The target is a PqqD family protein from Mesorhizobium.

Target sequence: MPLSDVYAVASRDIVFESFDGEAVVLDLSNGKYFGFSDSGSKVWQALSSGVGTEALIRSAAGRIDAAAIEAFITQLVEFGLLAPSSATPLPSFDDLPAALAAASEPLHVSVHDDLADLIIVDPIHEVEEPLGWPAVKQVS

Starting minibinder: SMLREYHRALSHFWIEYLSEATDVKFKAEAEKSKKEKKRLEKKYEDMIEDLYEIKDMLYEIQSMIREMDRLANQ

All structures and binding effects described here are computed estimates that only experiments could confirm.

## Leu18Val/Leu51Met

Each variant is compared with the best design so far, called the template. In the starting binder, Leu18 touches target Leu26, Leu118 and Ile119, and Leu51 touches target Leu118. What does Leu18Val/Leu51Met do?

Result: Predicted affinity decreases. Met51 keeps its contact, but Val18 loses target Leu118, suggesting that valine is too short to span this hydrophobic patch.

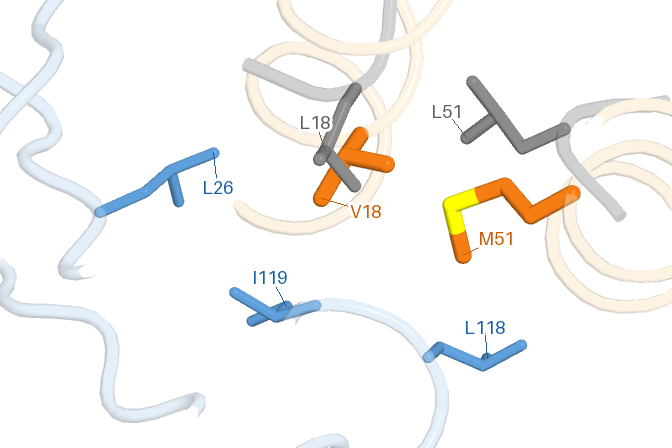
Leu18Val/Leu51Met is shown with old side chains in gray, new ones in orange, and target Leu26, Leu118 and Ile119 in blue. Each close-up shows one of several predicted models, with close polar atoms joined by dashes; only those that persist from model to model count as bonds in the text.

## Trp14Asp/Leu58Phe

Binder Trp14 lies against target Leu118, Val121 and Trp133, the last also touched by binder Leu58. How does Trp14Asp/Leu58Phe fare?

Result: It is predicted to bind far worse, and the complex cannot be modelled reliably. Burying a carboxylate among hydrophobic residues is probably costly, though the larger Phe58 may contribute.

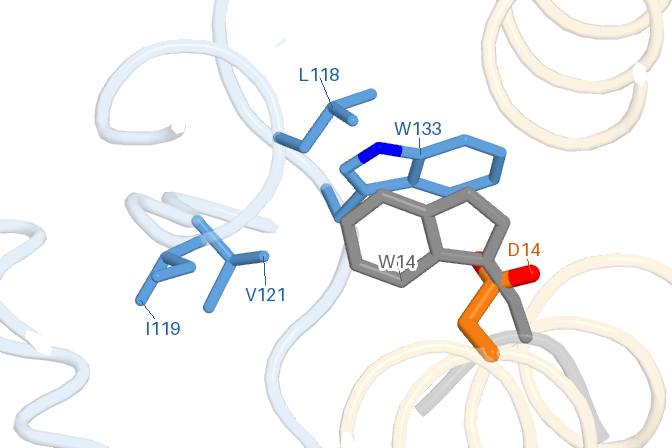
Trp14Asp is shown with target Leu118, Ile119, Val121 and Trp133.

## Lys55Met/Gln62Phe

Binder Lys55 hydrogen-bonds to the target backbone at Asp117, Leu118 and Ile120, while binder Gln62 touches target Ile124. What follows from Lys55Met/Gln62Phe?

Result: Predicted affinity decreases sharply, and the binder's placement becomes uncertain. Methionine cannot donate lysine's hydrogen bonds, a plausible cause that is not separated from the effect of Phe62.

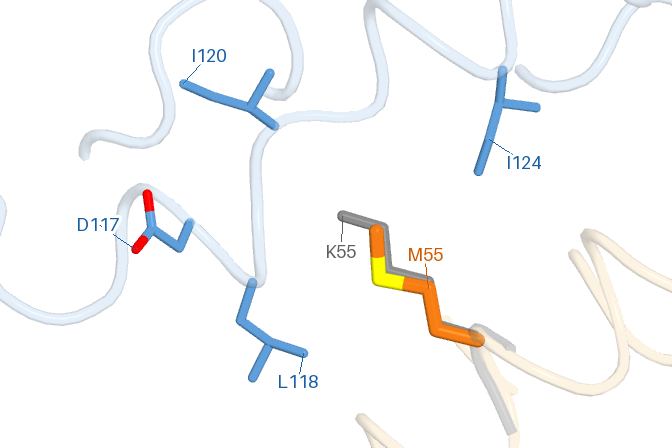
Lys55Met is laid onto the template's pose beside target Asp117, Leu118 and Ile120.

## Ile15His/Thr22Trp

Binder Ile15 contacts target Val15 and Val136, and binder Thr22 rests against target Tyr33. What is the effect of Ile15His/Thr22Trp?

Result: The pair is expected to hurt greatly, and no dependable bound structure emerges. Histidine may be too polar for the two valines, or tryptophan too large for its site.

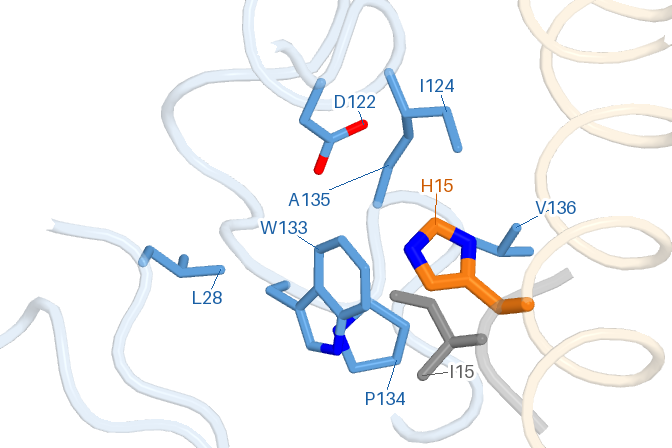
Ile15His appears with target Leu28, Ile124, Trp133 and Val136.

## Thr22Trp/Gln62Lys

What if Thr22Trp/Gln62Lys replaces the binder threonine beside target Tyr33 and the glutamine beside target Ile124?

Result: Predicted binding is again far worse, with no trustworthy model of the complex. Both Trp22 variants fare badly, which points to crowding there, although neither tests it alone.

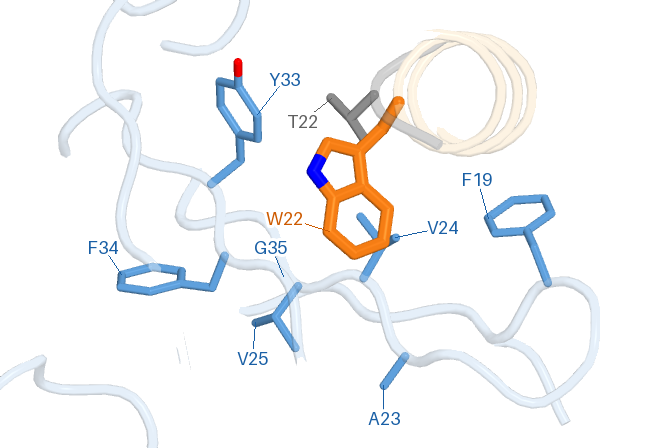
Thr22Trp is overlaid on the template's pose near target Phe19, Val24 and Tyr33.

## His7Leu/Thr22Ile

Binder His7 leans on target Trp133, and binder Thr22 touches only target Tyr33. How does His7Leu/Thr22Ile compare?

Result: Predicted affinity increases, and this variant becomes the template. The binder shifts, with Leu7 meeting target Pro123 and Val127, and Ile22 meeting target Val24, Tyr33 and Leu115. Binder Trp14 gains a hydrogen bond to the target's Leu118 backbone, while binder Lys55 loses two of its three. Isoleucine, branched like threonine but nonpolar, probably suits this hydrophobic site, though Leu7 may share the credit.

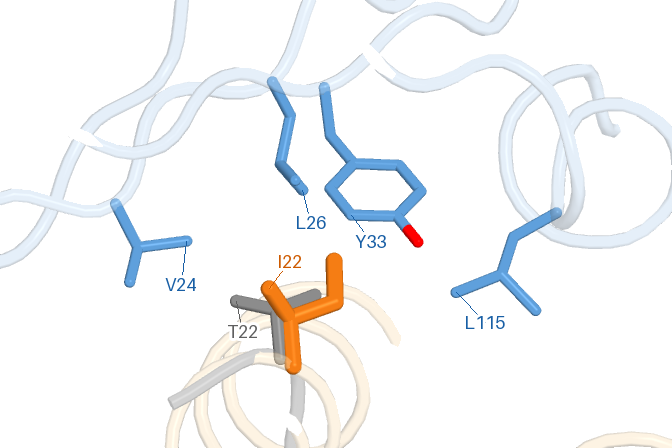
Thr22Ile is drawn among target Val24, Leu26, Tyr33 and Leu115.

## Ser11Ala/Ser19Ala

Binder Ser11 now touches target Ile124, and binder Ser19 touches target Glu17 and Phe19. What happens when Ser11Ala/Ser19Ala removes both hydroxyls?

Result: Predicted affinity is about unchanged, so the template stays. Ala11 contacts target Trp133 instead, and Ala19 keeps the serine's partners. Neither hydroxyl seems essential.

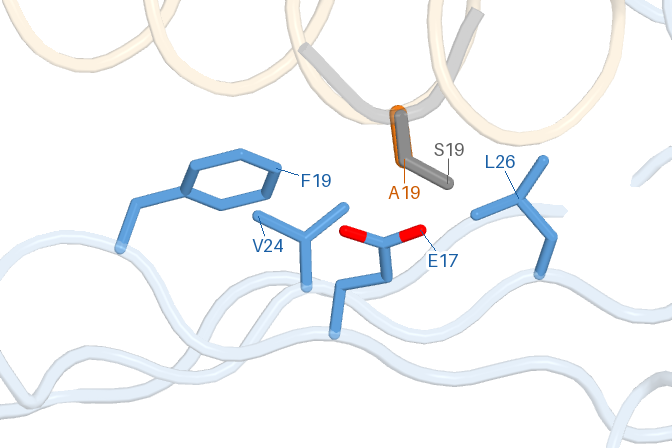
Ser19Ala is shown with target Glu17, Phe19, Val24 and Leu26.

## Glu16Pro/Phe26Tyr

Binder Glu16 sits near the like-charged target Glu17, while binder Phe26 nestles against target Val24, Tyr33, Phe34, Gly35 and His112. What does Glu16Pro/Phe26Tyr do?

Result: Predicted affinity decreases greatly. Tyr26 hydrogen-bonds to target His112 and the Gly35 backbone but loses the other three partners, and Pro16 only grazes the target. The new bonds may not repay the lost packing, and proline may also distort the first helix.

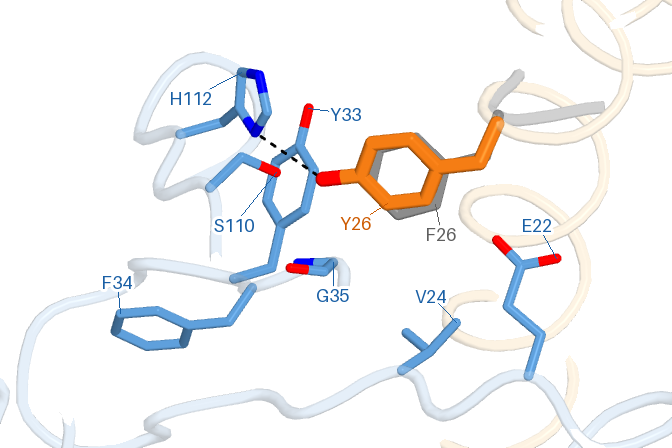
Phe26Tyr appears with target Val24, Tyr33, Phe34, Gly35 and His112.

## Lys25Ser/Phe26Val

Next to the broadly packed Phe26, binder Lys25 hydrogen-bonds to target Tyr33 and forms a salt bridge with target Asp114. How does Lys25Ser/Phe26Val fare?

Result: The variant is predicted to bind much worse. Ser25 makes no lasting contact, and Val26 merely brushes target Glu22. Both side chains appear too short to reach the former partners.

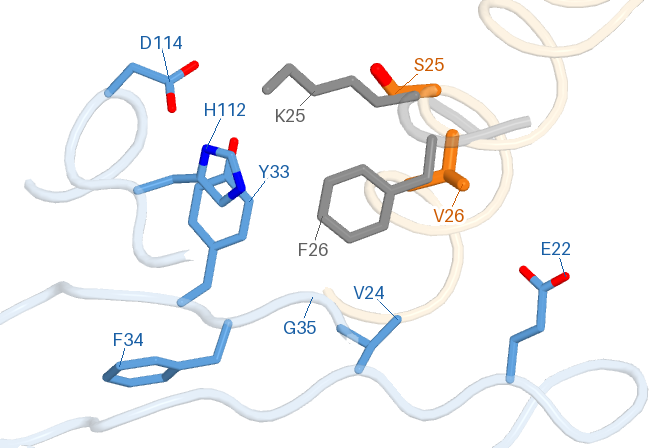
Lys25Ser/Phe26Val is shown with target Glu22, Tyr33, His112 and Asp114.

## Ser19Tyr/Lys25Asn

Binder Ser19 lies by target Glu17 and Phe19, and binder Lys25 links target Tyr33 and Asp114. What comes of Ser19Tyr/Lys25Asn?

Result: A large decrease in affinity is predicted. The binder shifts, and Tyr19 spreads over target Val15, Phe16, Glu17, Phe19, Val24 and Leu26, while Asn25 has no stable partner. Losing lysine's polar contacts may outweigh the added packing, consistent with the Ser25 variant.

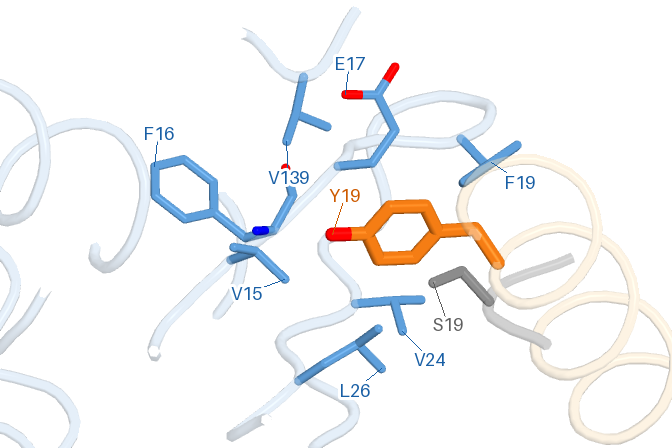
Ser19Tyr is drawn with target Val15, Phe16, Glu17 and Phe19.

## Leu7Pro/Tyr52Ala

Binder Leu7 touches target Pro123 and Val127. Binder Tyr52 covers target Asp117 and Leu118, hydrogen-bonding to the former. What is the effect of Leu7Pro/Tyr52Ala?

Result: These substitutions are expected to hurt. In a shifted complex, Pro7 hardly reaches target Pro134, and Ala52 only skims target Leu118. Loss of tyrosine's ring and hydroxyl could explain this, as could proline's poor fit in a helix.

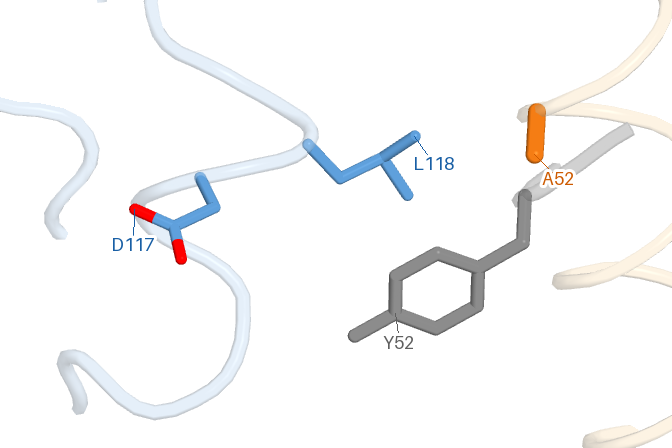
Tyr52Ala is shown beside target Asp117 and Leu118.

## Ser19Phe/Asp23Tyr

Binder Ser19 and Asp23 both touch target Phe19, and the serine also meets target Glu17. How does Ser19Phe/Asp23Tyr compare?

Result: Predicted binding stays about level, and the template is kept. The new phenylalanine covers a wide target patch including Val15, Phe16, Val24 and Leu26, and Tyr23 contacts target Phe19 and Glu22. Losses elsewhere, including binder Leu18's contact with target Leu118, may offset these gains.

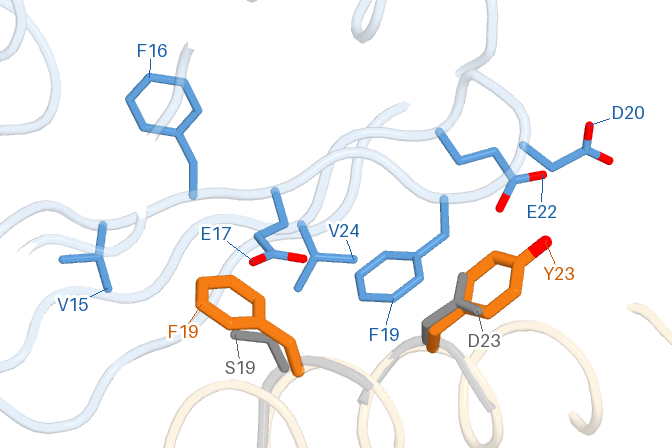
Ser19Phe/Asp23Tyr appears with target Val15, Phe16, Phe19 and Glu22.

## Glu16Asp/Phe26Ile

Binder Glu16 is close to target Glu17, and binder Phe26 lies across the target strands bearing Val24, Tyr33 and His112. What does Glu16Asp/Phe26Ile do?

Result: Predicted affinity decreases. Asp16 remains near the same negative charge, while Ile26 has only a glancing contact with target Glu22. Hydrophobicity alone seems insufficient at position 26 without phenylalanine's reach and flat shape.

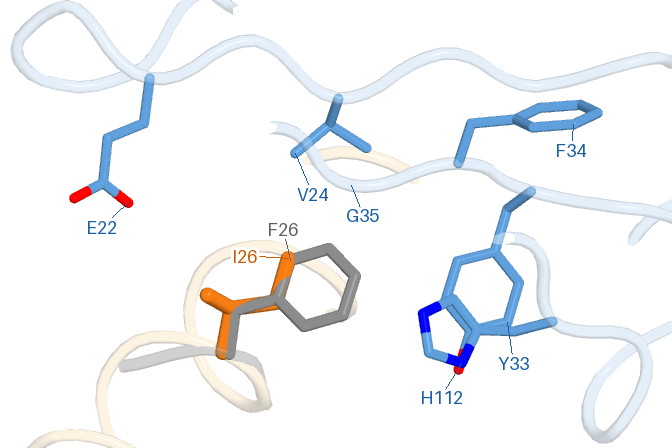
Phe26Ile is shown with target Glu22, Val24, Tyr33 and His112.

## Leu18Lys/Tyr59Pro

Binder Leu18 sits among target Leu26, Leu118 and Ile119. Binder Tyr59 lies along target Val121, Asp122 and Pro123, hydrogen-bonding to the Asp122 backbone. What follows from Leu18Lys/Tyr59Pro?

Result: The binder is predicted to bind worse, in a shifted position. Lys18 hydrogen-bonds to the target backbone at Leu118, Ile119 and Val121 but leaves Leu26, and Pro59 makes no persistent contact. Charge burial, lost aromatic packing and a disturbed second helix could all contribute.

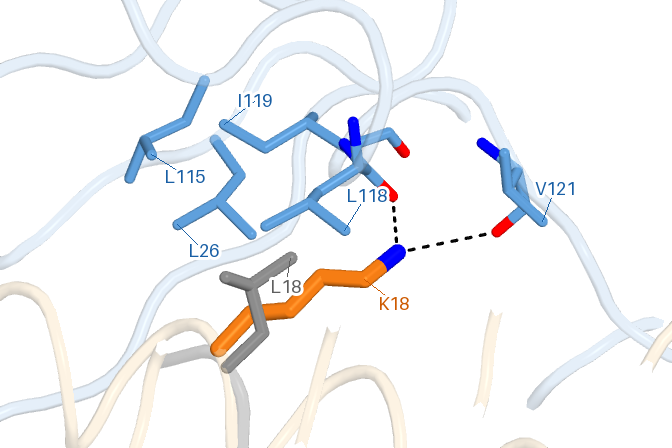
Leu18Lys is drawn with target Leu26, Leu118, Ile119 and Val121.

## His12Thr/Asp23Tyr

Binder His12 lightly brushes target Trp133 and Pro134, and binder Asp23 touches target Phe19. How does His12Thr/Asp23Tyr fare?

Result: The pair is expected to help and is carried into the template. Thr12 has no regular target partner, while Tyr23 lies against target Phe19 and Glu22 and hydrogen-bonds to target Asp20. A neutral ring plausibly suits this acidic, aromatic patch better than aspartate. Yet Asp23Tyr brings no net gain alongside Ser19Phe, so either that substitution masks a benefit or Thr12 contributes in a way the contacts do not explain.

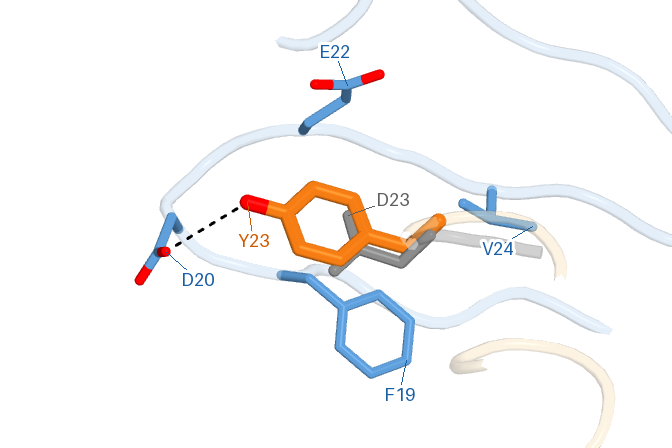
Asp23Tyr is shown with target Phe19, Asp20, Glu22 and Val24.

## Leu18Arg/Ile22Arg

Binder Leu18 contacts target Leu26, Leu118 and Ile119, and binder Ile22 contacts target Val24, Tyr33 and Leu115. What comes of Leu18Arg/Ile22Arg?

Result: Predicted affinity decreases steeply, leaving the bound arrangement unresolved. Two long, charged side chains are probably hard to accommodate in the hydrophobic centre of the interface.

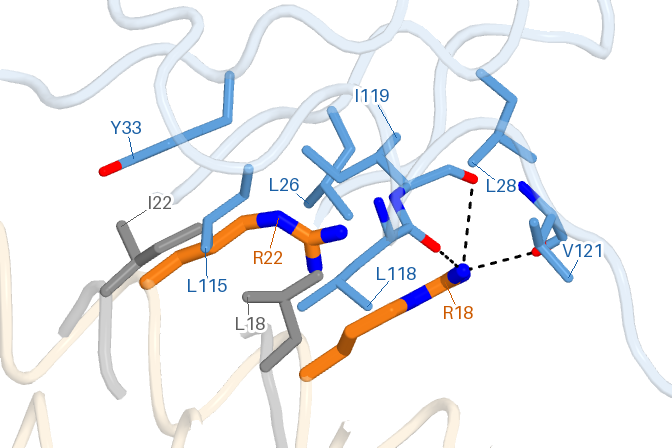
Leu18Arg/Ile22Arg appears with target Leu26, Tyr33, Leu115, Leu118 and Ile119.

## Trp14His/Ala30Arg

Binder Trp14 rests on target Leu118 and Val121, while binder Ala30 has no consistent target contact. What is the effect of Trp14His/Ala30Arg?

Result: The variant is predicted to bind better and becomes the template. His14 hydrogen-bonds to the target's Leu118 backbone and touches target Ile124, and Arg30 forms a salt bridge with target Glu22. Either could account for the gain. Histidine, like tryptophan and unlike aspartate, offers a ring with a hydrogen-bond donor, which may be what position 14 needs.

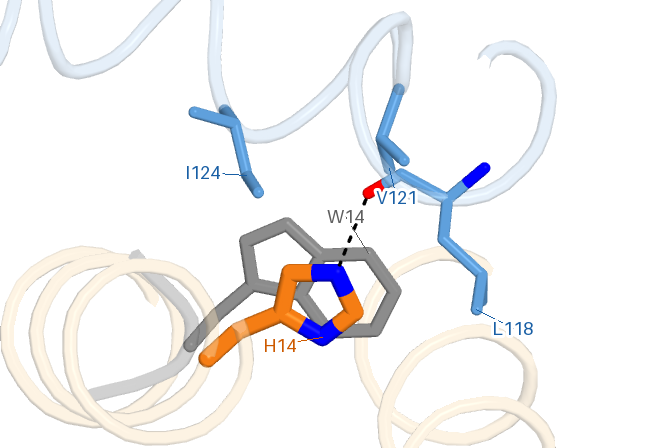
Trp14His is shown with target Leu118, Val121 and Ile124.

## Which design ranks highest?

The best design carries His7Leu/His12Thr/Trp14His/Thr22Ile/Asp23Tyr/Ala30Arg and is predicted to bind far better than the starting minibinder.

Final sequence: SMLREYLRALSTFHIEYLSEAIYVKFKAEREKSKKEKKRLEKKYEDMIEDLYEIKDMLYEIQSMIREMDRLANQ

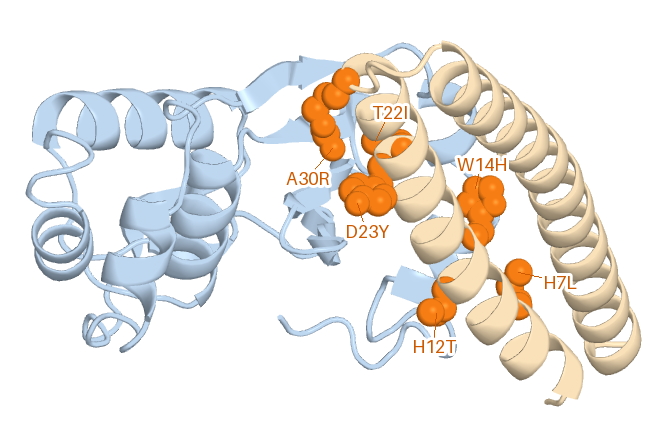
The whole final complex shows the target in pale blue, the binder in pale orange, and side chains that differ from the start as orange spheres.

## What does this target want from a binder?

Because substitutions come in pairs, preferences at single positions are inferences. The predictions favor a hydrophobic centre on the binder's first helix: Ile15 against target Val15 and Ile124, Leu18 against target Leu118 and Ile119, Ile22 against target Val24, Tyr33 and Leu115, and the Phe26 ring against target Tyr33, Gly35 and His112.

Around that centre, they favor binder His14 bonding to the target's Leu118 backbone, Lys25 reaching target Tyr33, a neutral Tyr23 beside target Phe19, and a positive Arg30 facing target Glu22. On the second helix, they favor keeping Tyr52, Lys55 and Tyr59, which supply packing and hydrogen bonds along the target from Asp117 to Pro123. Binder position 19 seems more permissive, accepting alanine or phenylalanine.

The predictions argue against aspartate at binder position 14, charge at 18 or 22, tryptophan at 22, shorter side chains at 18, 25 or 52, and proline within the helices. They also disfavor replacing Phe26 with tyrosine, valine or isoleucine.